The target was an HTH ArsR-type domain-containing protein from Chloroflexota, a member of a helix-turn-helix family known for regulating transcription. Its site was a largely helical, leucine-rich surface with polar and charged residues among the hydrophobic ones.

Target sequence: MSSPIIKLSELLTCMSQPARIQILLGIGTQEACVCHLEAALGMSQASISQHLMILRKSNLVVTRRDGRHIFYSLGKPALLDVYKLVAITYGIDLNGLENLTFTPIPDCPCPQCNIEADQK

The starting design was a three-helix minibinder of 71 residues: PSEENIMLSLAIFAAAVVEDLSEKEVEELADEVAEEAFPDDPEAQERFKRLHRRLAAELFRMVRRRRGASQ

Binder helix 1 lay against target residues including L8, L11, L12 and M15, helix 2 reached S3 and I5, and helix 3 covered the region around D81 and L85. Each variant edited the incumbent, the best binder so far. All structures and effects on binding were computed with a model, and none was measured.

## Variant 1: positions 11 and 36

A11->D with E36->Y ranked worse than the starting design, and the model could not place the binder confidently. Binder A11 had rested against target L8 and L12, a poor setting for a charge, while binder E36 had hydrogen-bonded to target S3. Either edit could have been responsible.

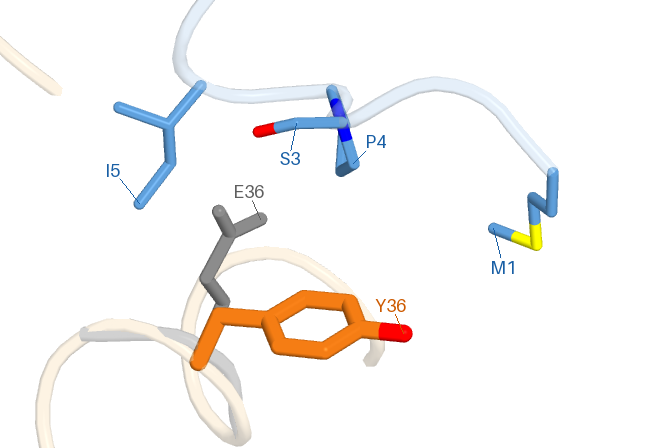
E36->Y laid onto the earlier pose near target S3, P4 and I5, with the old side chain gray, the new one orange and target residues blue. Throughout, dashed lines are the polar contacts of just the one model drawn; a bond that most other predictions lack is treated as absent in the text.

## Variant 2: positions 13, 17 and 33

Predicted affinity decreased with F13->V, V17->W and V33->F. Binder F13 had touched target L85, V17 had nestled against target K76, A78 and L79, and V33 had grazed the target's first helix. No reliable pose emerged, so lost packing at 13 and crowding at 17 or 33 were only possible explanations.

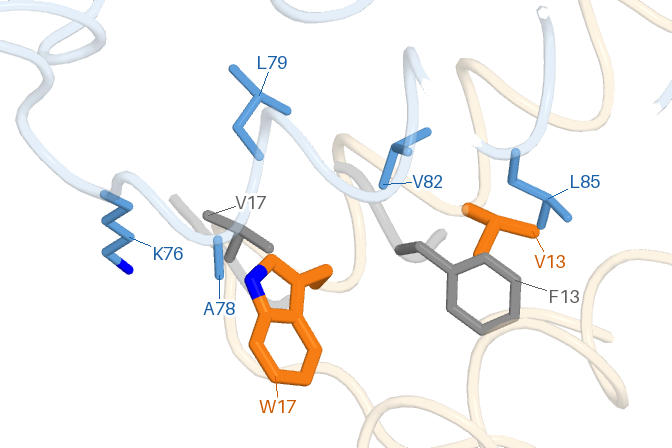
V17->W and F13->V with target K76, A78, L79, V82 and L85.

## Variant 3: positions 55 and 66

Two edits in helix 3, L55->F and R66->Y, were predicted to diminish binding and left the pose uncertain. Tyrosine could not reproduce the arginine's salt bridge to target D81, and phenylalanine may have fitted less well than leucine against target L85.

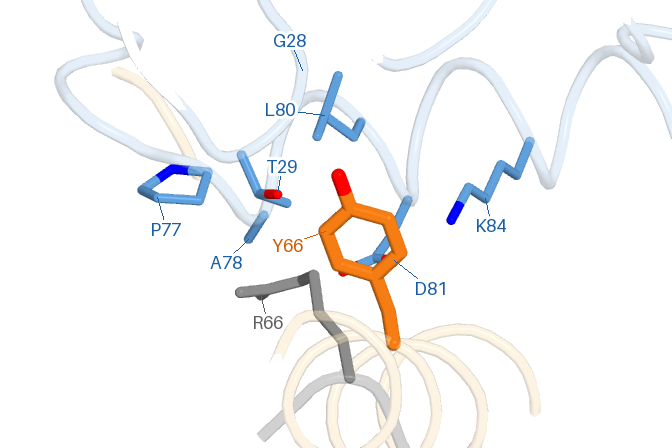
R66->Y laid onto the earlier pose near target P77, D81 and K84.

## Variant 4: positions 18, 27 and 51

V18->L, E27->I and L51->K together ranked far better and became the incumbent. Where valine had met only target L11, the longer leucine also reached L60, K76 and L79. Binder K51 gained contact with target Y90, while position 27 had no lasting contact before or after.

Elsewhere, binder S9 and the backbone of N5 formed hydrogen bonds to target Y90, and binder M7 met target L12, although binder E3, I6 and L10 lost some packing. Better filling of the hydrophobic patch at 18 was a plausible contributor, but no edit was tested alone.

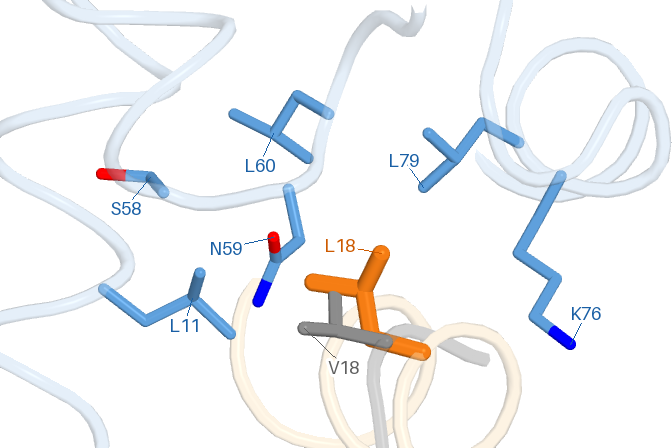
V18->L with target L11, L60, K76 and L79.

## Variant 5: positions 18 and 55

Predicted affinity fell sharply with L18->F and L55->I, and no dependable pose remained. A rigid ring may have been too bulky between target L11, L60 and L79. Isoleucine, which branches nearer the backbone, could also have disturbed packing against target L85 and T89.

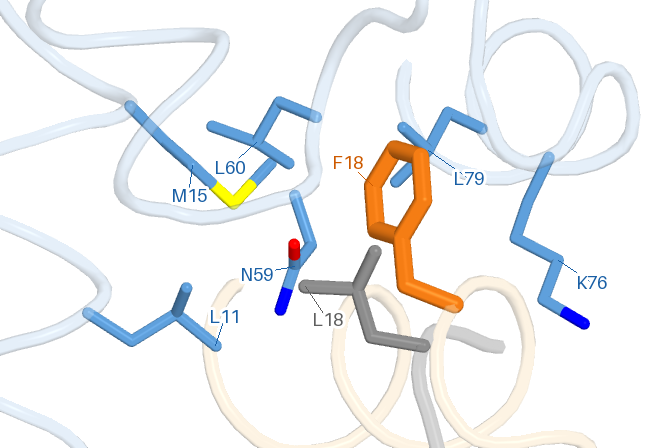
L18->F laid onto the earlier pose near target L11, L60, K76 and L79.

## Variant 6: positions 18 and 59

L18->T plus L59->P ranked far worse, with the binder's placement unresolved. Threonine offered a shorter, more polar side chain to the patch around target L11. Proline probably distorted helix 3 just where leucine had met target D81, V82 and L85.

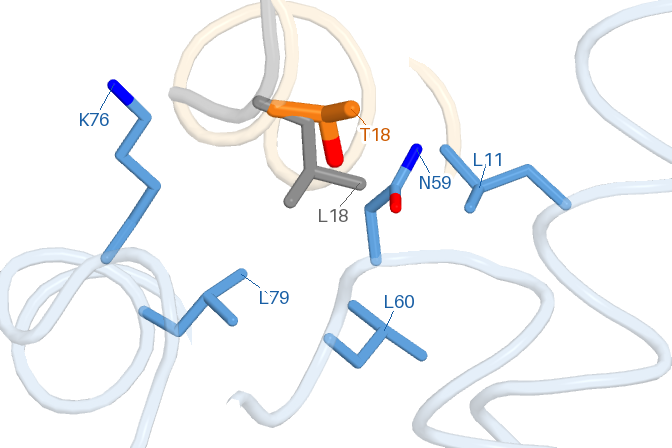
L18->T laid onto the earlier pose near target L11, L60 and L79.

## Variant 7: position 11

On its own, A11->V was predicted to diminish binding greatly. The alanine had sat against target L8, and with valine the model found no convincing arrangement. This suggested that the helices approached too closely here to admit a branched side chain.

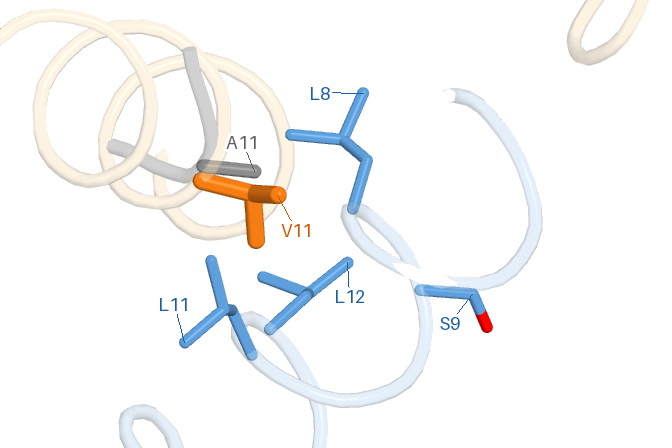
A11->V with target L8, S9, L11 and L12.

## Variant 8: position 36

E36->D left predicted affinity about the same and was not kept. The shorter aspartate still touched target I5 but lost the hydrogen bond to S3, which implied that this bond contributed little.

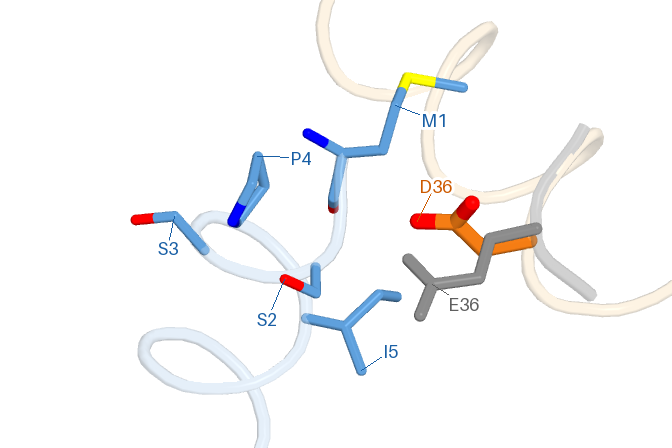
E36->D with target S3, P4 and I5.

## Variant 9: position 15

A15->Y was predicted to boost binding and was carried forward. Alanine had only brushed target L8 and L11, whereas tyrosine packed against both, probably covering hydrophobic surface that had been exposed. Binder E36 also picked up contact with target P4.

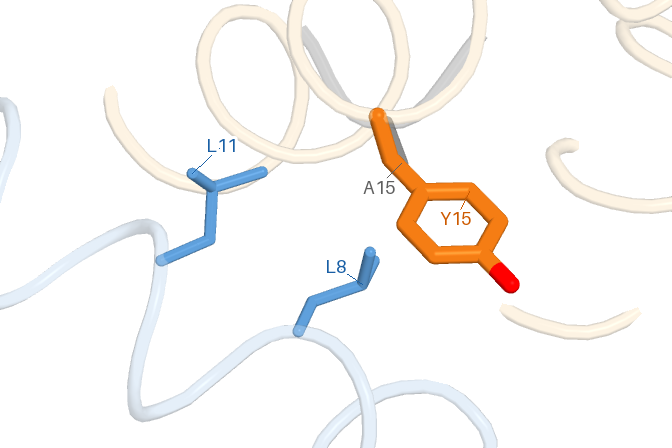
A15->Y with target L8 and L11.

## Variant 10: positions 11 and 66

With A11->L and R66->P, the design ranked far worse and had no trustworthy pose. Leucine probably crowded target L8 and L12, where alanine had fitted. Proline removed the charge that had paired with target D81 and may have weakened the end of helix 3.

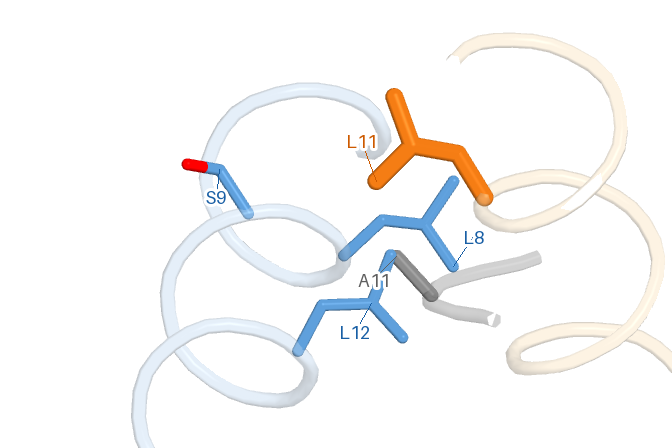
A11->L with target L8, S9 and L12.

## Variant 11: positions 4 and 11

Predicted affinity increased with E4->K and A11->G, and both joined the incumbent. Neither residue at position 4 engaged the target consistently, and glycine only skimmed target L8, L11 and L12. Less direct packing did not explain the gain. Dropping the methyl group may have eased a tight fit, though the charge reversal could also have mattered.

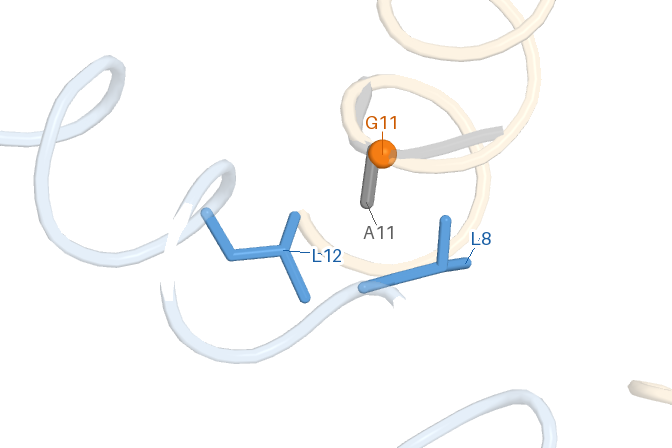
A11->G with target L8 and L12.

## Variant 12: positions 24 and 69

K24->E and A69->E ranked about level with the incumbent, which stayed in place. Both positions lay outside the interface, and a new contact between binder R66 and target L80 brought no evident benefit.

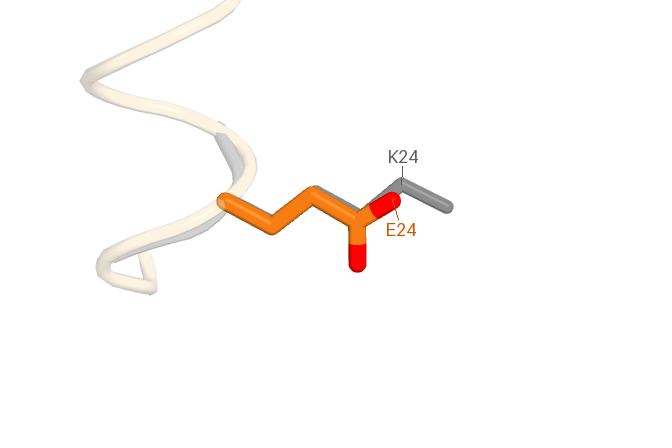
K24->E, with no target residue close enough to draw.

## Variant 13: positions 15, 29 and 36

The combination of Y15->K, L29->I and E36->I ranked worse. Lysine gave up the ring's packing on target L8 and scarcely reached L11. Binder position 29 lost a faint contact with target P4, and position 36 lost its hydrogen bonds, retaining only packing on target I5. Given tyrosine's earlier benefit, its removal was the likeliest cause.

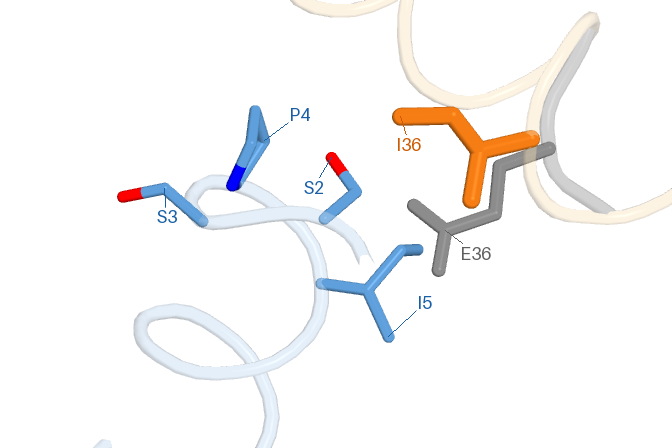
E36->I with target S2, S3, P4 and I5.

## Variant 14: positions 7, 20 and 55

M7->Y, D20->E and L55->I were predicted to diminish binding. Yet position 7 still met target L12 and S16, position 20 kept its salt bridge to target K76 and added packing there, and position 55 still met target L85 and T89. Binder F13 lost touch with target L85, but the contacts did not single out a cause.

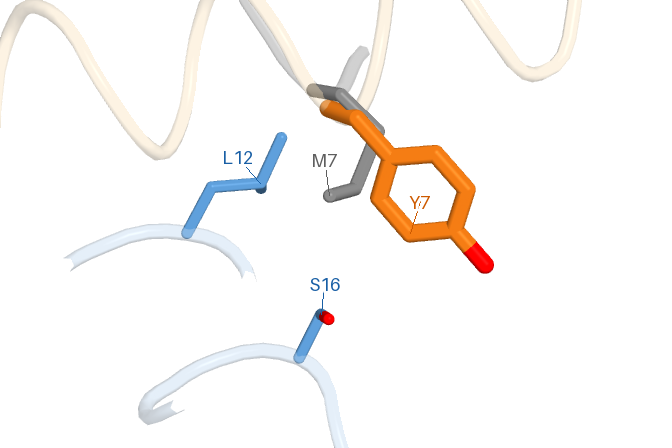
M7->Y with target L12 and S16.

## Variant 15: positions 15, 32 and 59

A large decrease in predicted affinity followed Y15->I, E32->D and L59->A, and the complex could not be modelled confidently. All three side chains became smaller, perhaps sacrificing packing in several places: 15 against target L8 and L11, 32 against target P4, and 59 against target D81, V82 and L85.

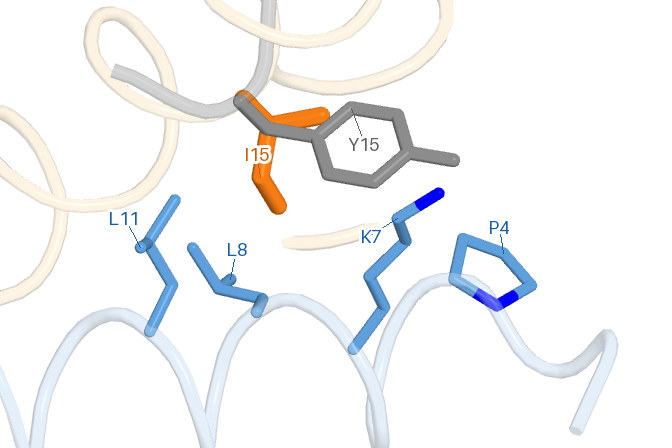
Y15->I with target P4, K7, L8 and L11.

## Variant 16: positions 1, 18 and 38

P1->S, L18->M and F38->Y ranked better, and all were adopted. Methionine held the leucine's contacts with target L11, L60 and L79 and also reached N59 and K76. Serine lost the proline's contact with target Y90, and position 38 remained off the interface. Methionine's flexible reach was an appealing explanation, although its effect was not isolated.

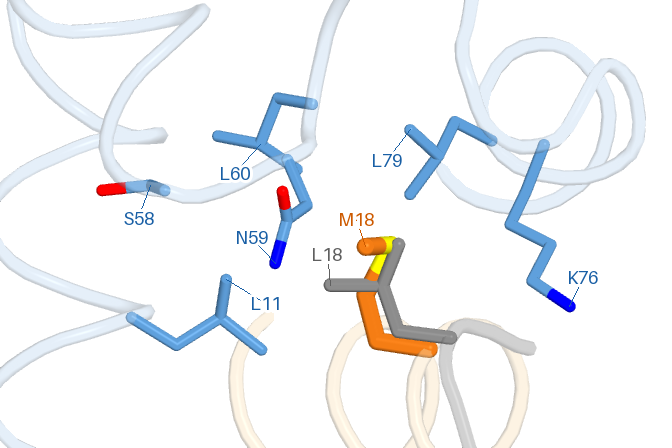
L18->M with target L11, N59, L60, K76 and L79.

## Variant 17: positions 36 and 66

Predicted binding was essentially unchanged by E36->F and R66->I, so neither was retained. Phenylalanine touched target I5 without the glutamate's hydrogen bonds, and isoleucine replaced the salt bridge to target D81 with simple packing. Binder L29 gained contact with target L8. The polar interactions seemed dispensable, or else new packing offset their loss.

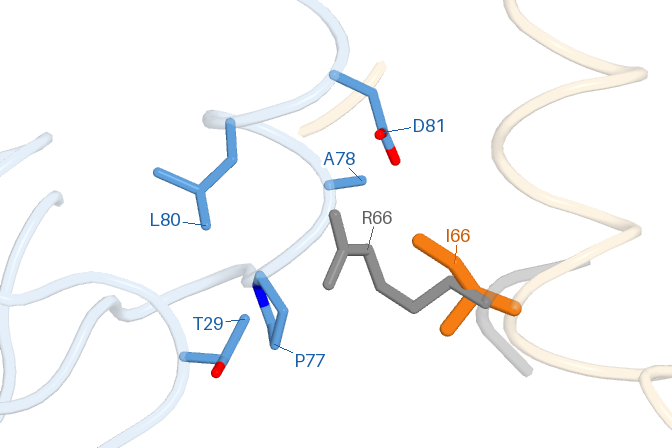
R66->I with target P77, L80 and D81.

## What the predictions favored

Variant 16 was the best design overall and ranked far better than the start. It carried P1->S, E4->K, A11->G, A15->Y, V18->M (by way of leucine), E27->I, F38->Y and L51->K.

Final sequence: SSEKNIMLSLGIFAYAVMEDLSEKEVIELADEVAEEAYPDDPEAQERFKRKHRRLAAELFRMVRRRRGASQ

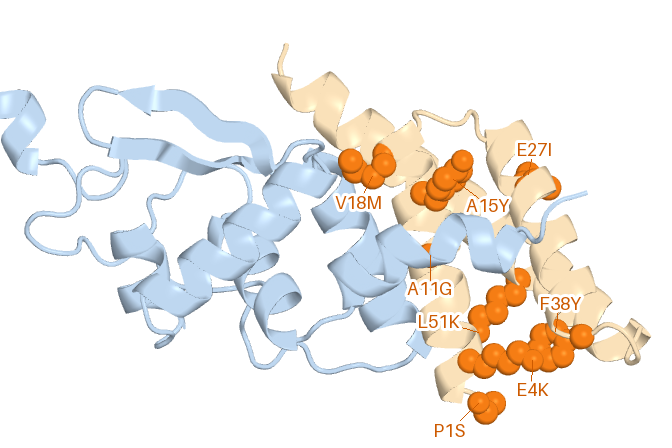
The final complex, with the target pale blue, the binder pale orange and side chains that differ from the start as orange spheres.

The predictions favored a first helix shaped closely to the target's leucines. That meant glycine or alanine at binder position 11, facing target L8 and L12, and tyrosine one turn later at 15, covering target L8 and L11. At 18, the better designs had leucine or methionine reaching toward target L11, L60 and L79.

Hydrophobic binder residues F13, V17, L55 and L59 covered the target helix from A78 to T89. Every variant that altered them ranked worse, though always alongside other edits. Hydrogen bonds to target Y90 and a salt bridge to target K76 accompanied this packing, while binder positions 36 and 66 tolerated losing their polar interactions.

The clearest thing to avoid was a side chain larger than alanine at 11. With less certainty, the predictions also argued against removing the ring at 15, placing an aromatic or short polar residue at 18, and putting proline in helix 3.